A tryptophan near the amino terminus marks one edge of a largely helical site on the target, an Hpt domain-containing protein from Mesorhizobium. Facing it is an 83-residue minibinder. Every structure and outcome here reflects a computed view of the interface, and none comes from a laboratory measurement.

Target sequence: MISDPWNQIRKRFVERCRGDLHRLRESRSSGAYRDSAETLSVLVAIAHSLAGAGGTLGFPEISSRAVELESLLIEGKIDDRTSAALDQLIQAVETVSDRSD

Starting binder sequence: SKAKEYVRILRHMLYYMEKYQPERAKELLEEVEKNKGSAKKLKEIMREFRKILKEVKEKKEEDMDERDIDYFEDLQEILELED

Structure prediction before any mutation:
Amino acid sequence: MISDPWNQIRKRFVERCRGDLHRLRESRSSGAYRDSAETLSVLVAIAHSLAGAGGTLGFPEISSRAVELESLLIEGKIDDRTSAALDQLIQAVETVSDRSD
Amino acid sequence: SKAKEYVRILRHMLYYMEKYQPERAKELLEEVEKNKGSAKKLKEIMREFRKILKEVKEKKEEDMDERDIDYFEDLQEILELED
């Protein structure tokens, strides 16, 4: 009883969000993206992917928060604004990932 | 409105594509902006994007970010549904 292929695609996105949430939380807790170009690059890649996929699949808050975080990371301004943007993205992803649907 | 929905989808898909084919993504985005009121033209642009997506996947799979591979498969499925 699979009635809507868009919902299947959205469900796969939500499952990937659960993995992303774990990685975002670890990045926030460790702060390694402040000292490691490799770790920063990984965080930028996560943000870029969430911005595009979120917008395509109808998760606008994830998309907008991801764009904001990516922009700050690329500018190289790694400060309290970056931490706040990361917290906002985490919250947006949590909201989507905690739903039963 | 189908046209408004297609514009939203295409803008975000082309945001993804910019990483891999920036000049073609820019060209297609310009076509999207010219044709915002035409669902027919926007579907033609989606078909062109589908061809580009297939080419990127075939040529750059070893260079692609692992996260983008999963999303590109989802994008291909969406484009087939809308075709």
């Amino acid at each position: 009883m699979i009635s809507d292929p868009w919902n299947q695609i959205r469900k796969r996105f939500v499952e990937r969000c659960r993995g992303d949430l774990h990685r975002l939380r670890e990045s926030r807790s460790s702060g390694a993206y402040r000292d490691s170009a490799e770790t920063l690059s990984v965080l930028v890649a996560i943000a870029h992917s969430l911005a595009g996929a979120g917008g395509t699949l109808g998760f606008p808050e994830i998309s907008s928060r991801a764009v904001e975080l990516e922009s700050l990371l690329i500018e190289g301004k790694i400060d309290d604004r970056t931490s706040a943007a990361l917290d906002q993205l985490i919250q947006a992803v949590e909201t989507v990932s905690d739903r039963s649907d | 409105s189908k046209a408004k929905e297609y514009v939203r989808i295409l803008r975000h898909m082309l945001y993804y594509m910019e990483k891999y084919q920036p000049e073609r993504a820019k060209e297609l985005l310009e076509e999207v902006e010219k044709n915002k009121g035409s669902a027919k033209k926007l579907k033609e642009i989606m078909r062109e994007f589908r061809k580009i997506l297939k080419e990127v996947k075939e040529k750059k799979e070893e260079d692609m970010d692992e996260r983008d591979i999963d999303y590109f498969e989802d994008l291909q499925e969406i484009l087939e549904l809308e075709d």

The binder's first helix lies along the target from His48 to Thr56, while its fourth meets that tryptophan, Trp6, along with target Ile9, Arg12 and Arg16. All swaps are made in the template, meaning the best binder so far.

Is the Arg8→Asn/Tyr71→Arg variant predicted to bind less well than the starting design? Yes, far less well, and it is dropped. In the template, Arg8 hydrogen-bonds to the backbone of target Gly55 and Thr56, and Tyr71 rests against target Ala53. The variant cannot be placed reliably on the target, and neither swap can be blamed alone.

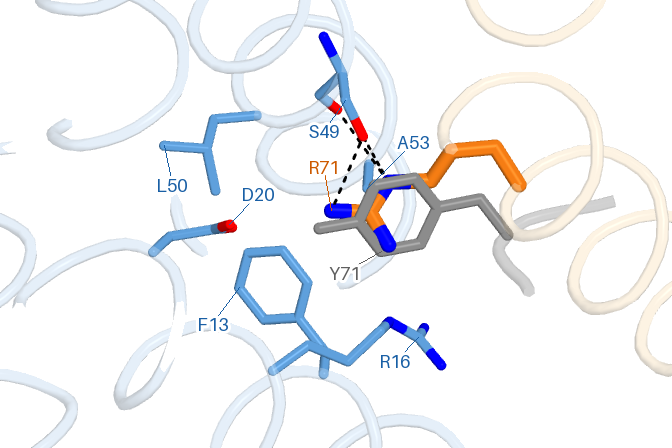
Tyr71→Arg near target Arg16, Asp20 and Ala53, with the old side chain gray, the new one orange and target residues blue. In every panel, a dashed line is a polar contact in that particular model; some don't hold up in repeat predictions, and the text doesn't count them.

Does His12→Asn retain, exceed or fall short of the template's predicted binding? It roughly retains it, and the template stays unchanged. Asparagine sits against target Gly55 and Thr56 just as histidine does, which suggests that the ring is dispensable.

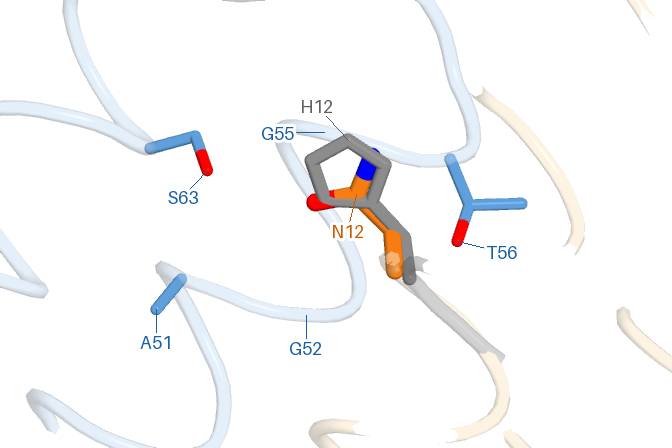
His12→Asn beside target Gly52, Gly55 and Thr56.

With Asp65→Glu, is modelled binding tightened or loosened? Tightened, by the look of it, and Glu65 joins the template. This binder loop residue keeps its negative charge and gains reach, but either side chain only grazes target Ala45, so the contacts leave the gain unexplained.

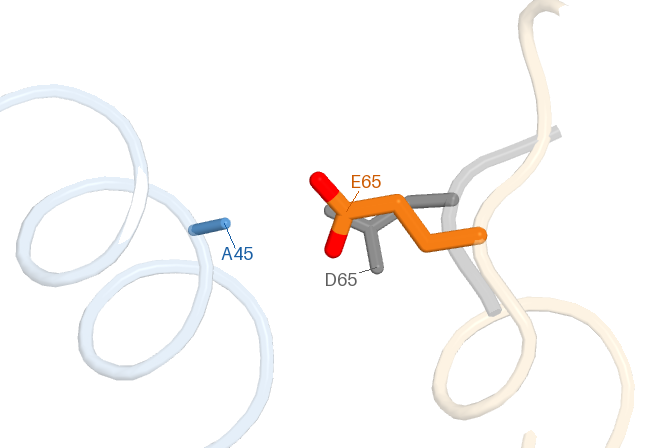
Asp65→Glu near target Ala45.

Is Tyr15→Leu a gain, a loss or a wash? A predicted loss, so tyrosine stays. On the first helix, leucine still leans on target His48 and Ala51, and hydrogen bonds appear from its backbone to His48 and from binder Arg67 to target Ser49. However, it lacks the hydroxyl that bonds to target Glu70, which plausibly outweighs those additions.

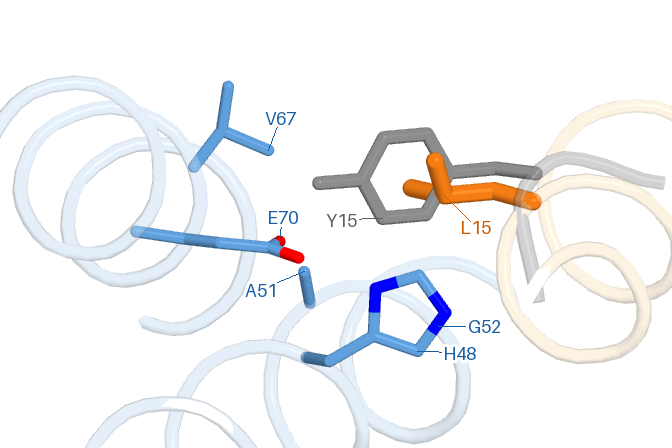
Tyr15→Leu among target His48, Ala51 and Glu70.

If the template acquires Glu77→Tyr, which way is binding expected to move? Downward, most likely, and the swap is set aside. Glutamate on the fourth helix touches target Ile9 and forms a salt bridge with target Arg12, whereas tyrosine merely brushes target Pro5. Other contacts shift too, but losing the charge pair is a likely cost.

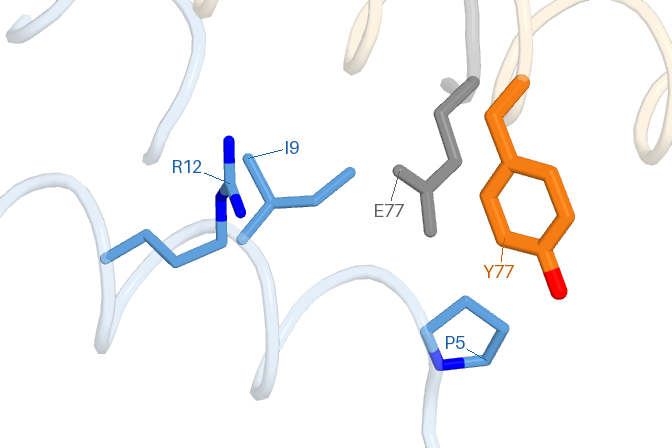
Glu77→Tyr with target Pro5, Ile9 and Arg12.

Does the Glu82→Asp variant bind less well in the prediction? Yes, by a wide margin, so Glu82 remains. Near the end of the fourth helix, this glutamate both lies against target Trp6 and hydrogen-bonds to it. With aspartate, no dependable bound arrangement emerges, perhaps because an acid one carbon shorter cannot reach the indole NH.

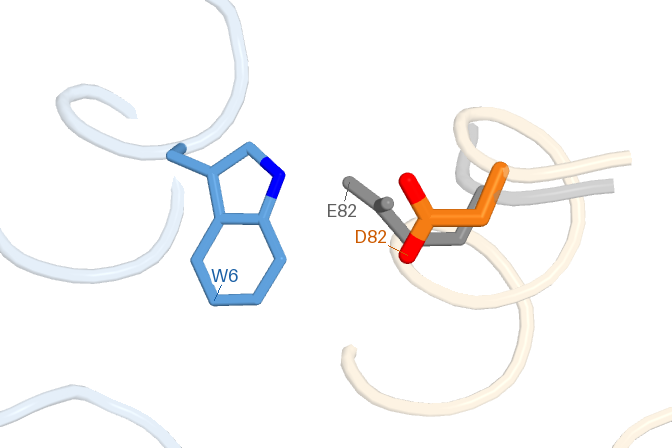
Glu82→Asp beside target Trp6.

Does Ile78→Met match, surpass or trail the template? It trails far behind in computed binding and is discarded. Isoleucine on the fourth helix nestles against target Trp6 and Ile9, and methionine keeps both while adding target Thr56. The contacts do not explain the drop, though a branched, less flexible side chain may fit better.

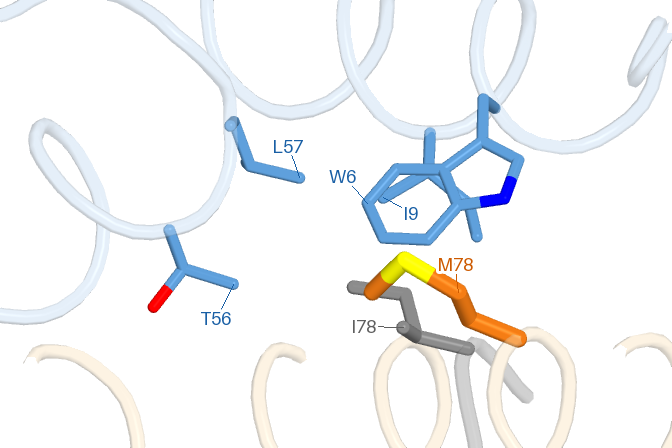
Ile78→Met among target Trp6, Ile9, Thr56 and Leu57.

Does Glu65→Lys tighten or loosen the predicted hold? It appears to loosen it, and glutamate is kept. The binder loop goes from skimming target Ala45 to having no lasting contact at this position. So small a contact says little, but a positive charge may be unwelcome near the site's arginines.

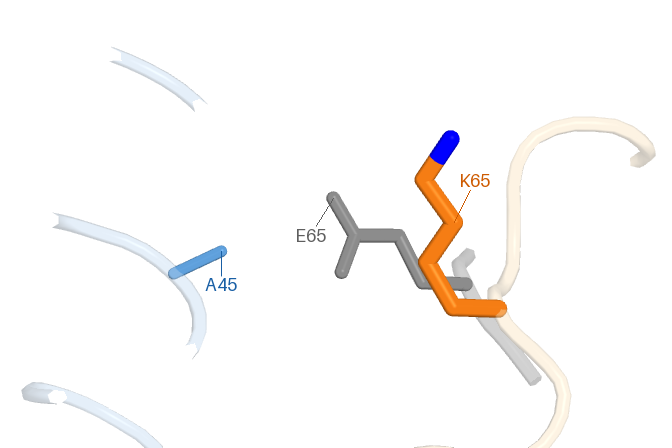
Glu65→Lys near target Ala45.

What about Tyr16→Gln: gain, loss or wash? A loss in modelled binding, leaving the template as it is. This first-helix tyrosine rests on target Ser49 and makes a backbone hydrogen bond to target His48. Glutamine instead bonds to Ser49 and the backbone of target Ala53, while other contacts rearrange and binder Met13 leaves target Thr56. The new hydrogen bonds apparently fail to replace the ring's packing.

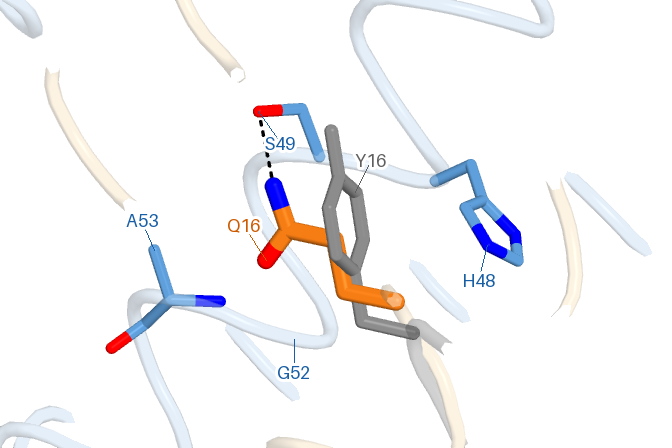
Tyr16→Gln alongside target His48, Ser49 and Ala53.

Suppose the template takes on Tyr15→Asn/Glu77→Trp; where does predicted binding go? Sharply downward, so neither is adopted. The pair removes both the tyrosine that bonds to target Glu70 and the acid that pairs with target Arg12. The variant has no trustworthy placement, and each swap's share of the damage is unknown.

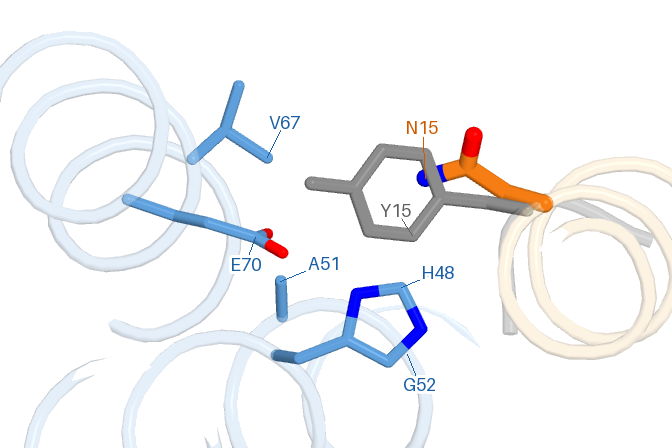
Tyr15→Asn, overlaid on the template's pose, with target His48, Ala51 and Glu70.

Is the Tyr71→Ile variant expected to bind less well than the template? No, it is predicted to bind far better, and it becomes the template. The fourth-helix tyrosine covers target Gly52 and Ala53 and hydrogen-bonds to the Gly52 backbone and target Thr56, while isoleucine only grazes target Arg16 and Ser49. Elsewhere, binder Arg67 gains a bond to target Ser49 and binder Ile78 reaches target Leu57, although some other packing is lost. The smaller side chain may let its helix settle more favorably, since its own contacts hardly account for the gain.

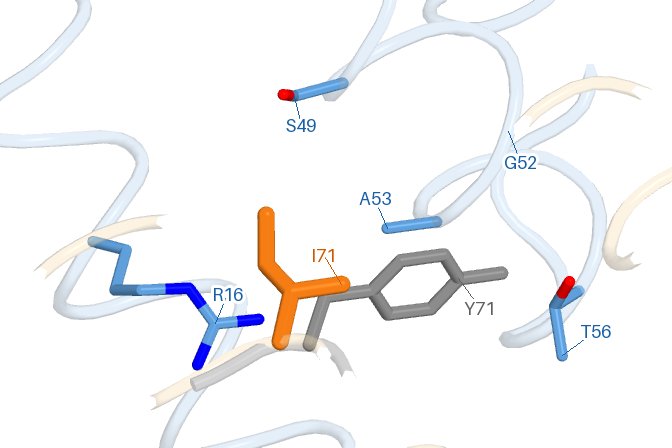
Tyr71→Ile among target Arg16, Ser49, Gly52 and Thr56.

Does Met13→Gln/Asp74→Ala retain, exceed or fall short of the template's modelled binding? It falls far short and is dropped. Glutamine preserves the first helix's contact with target Thr56. On the fourth helix, alanine still touches target Ile9 but forfeits salt bridges to target Arg12 and Arg16, and binder Glu77 loses its Arg12 bridge too. Lost charge pairing is a plausible cause, though neither swap is tested alone.

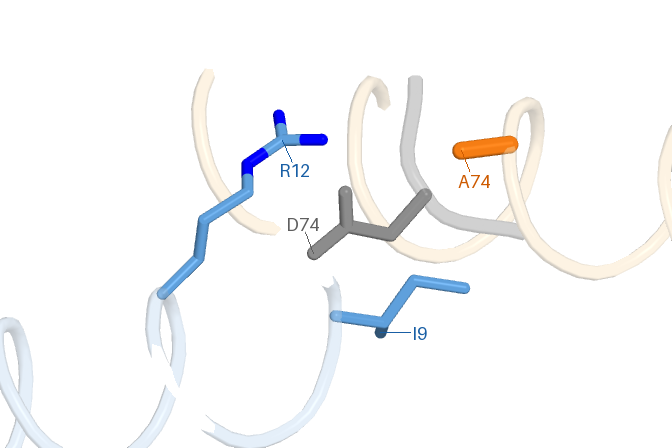
Asp74→Ala near target Ile9 and Arg12, with the old binder overlaid on the new pose.

With Tyr15→Met, is computed binding tighter or looser? Much looser, so tyrosine stays. Methionine keeps the backbone bond to target His48 and the contact with target Ala51, but gives up packing against His48 and target Val67, as well as the bond to target Glu70. As with leucine, hydrophobic bulk seems a poor substitute for a ring carrying a hydroxyl.

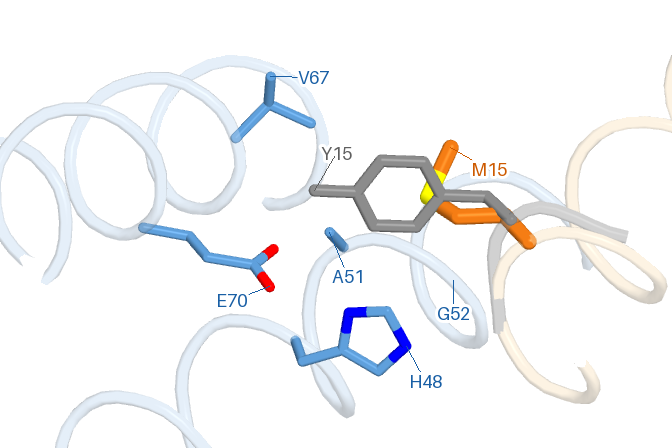
Tyr15→Met among target His48, Ala51, Val67 and Glu70.

Does His12→Asn/Lys19→Pro amount to a gain, a loss or a wash? A predicted gain, and both first-helix swaps enter the template. Asparagine adds target Gly52 to the Gly55 and Thr56 contacts, proline touches target His48 as lysine does, and binder Arg67 and Ile71 settle against target Arg16. His12→Asn alone is neutral in the starting design, so the benefit may come from proline, the pairing or the changed template.

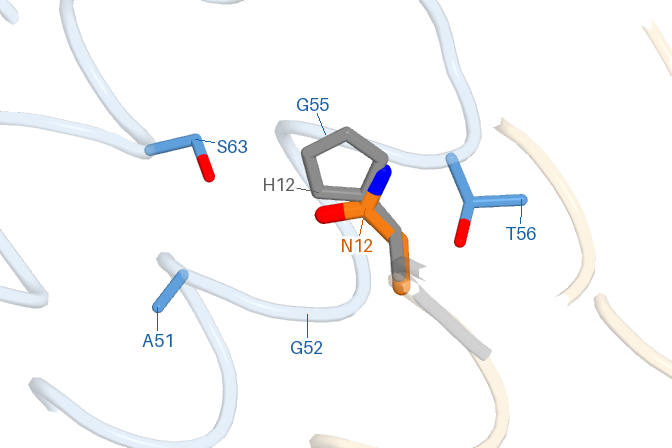
His12→Asn with target Ala51, Gly52, Gly55 and Thr56.

If Ile9→Leu/Glu77→Ile is introduced, which direction does modelled binding take? Downward, most likely, and the pair is left behind. On the first helix, leucine only brushes target Trp6 and Thr56, where isoleucine sits against Trp6. Binder Ile77 keeps contact with target Ile9 but cannot form the salt bridge to target Arg12. Either change could contribute.

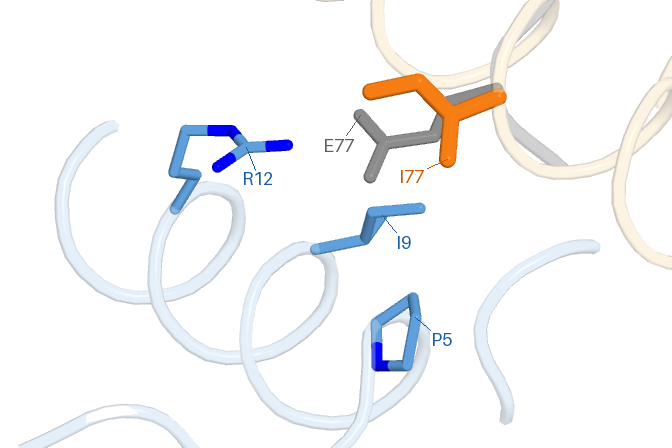
Glu77→Ile beside target Pro5, Ile9 and Arg12.

Is the Glu65→Asp variant predicted to bind less well? No, about as well, and the template keeps Glu65. By now the glutamate forms a salt bridge with target Arg23, while aspartate finds no consistent partner. The contacts do not explain why losing that bridge costs so little, or why the longer acid helps in the earlier template.

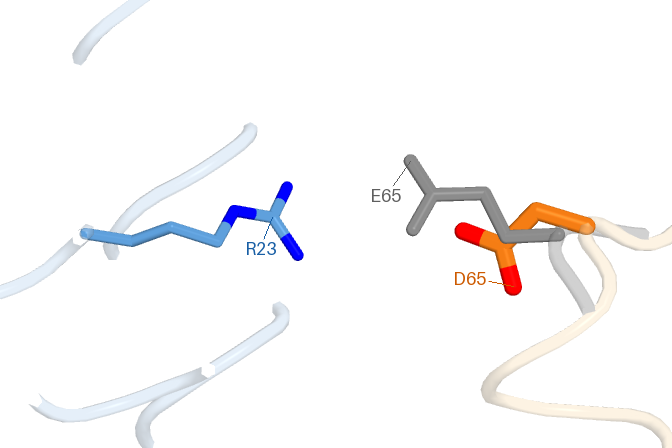
Glu65→Asp near target Arg23.

The best design overall carries His12→Asn/Lys19→Pro/Asp65→Glu/Tyr71→Ile. It is predicted to bind far better than the starting design, with a confidently modelled interface.

Final binder sequence: SKAKEYVRILRNMLYYMEPYQPERAKELLEEVEKNKGSAKKLKEIMREFRKILKEVKEKKEEDMEERDIDIFEDLQEILELED

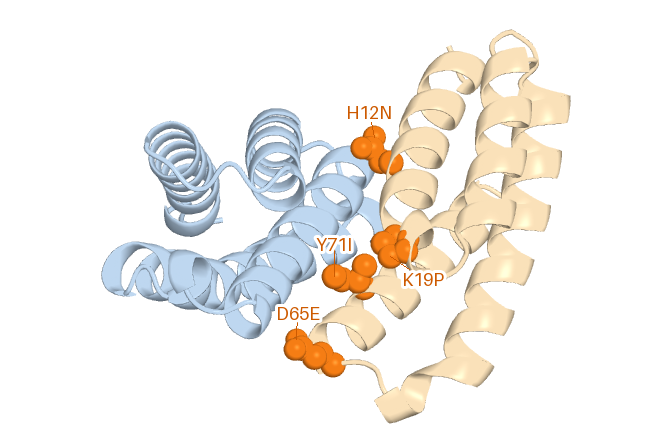
The final complex, with the target pale blue, the binder pale orange and side chains that differ from the start shown as orange spheres.

What does this target want from a binder? On the first helix, the predictions favor tyrosines at positions 15 and 16, the former spanning target His48, Val67 and Glu70 and the latter covering target Ser49. Binder Arg8 bonds to the target backbone, Ile9 meets target Trp6 and Met13 meets target Thr56, though none of these is tested alone. Asn12 and Pro19 are favored together.

On the fourth helix, the predictions favor isoleucine over tyrosine at 71, acids at 74 and 77 facing the target's arginines, and branched Ile78 and long, acidic Glu82 against target Trp6. Loop position 65 does better with glutamate than with lysine. The predicted changes to avoid are giving up either interface tyrosine on the first helix, removing the acids opposite target Arg12 and Arg16, and even conservative swaps around target Trp6.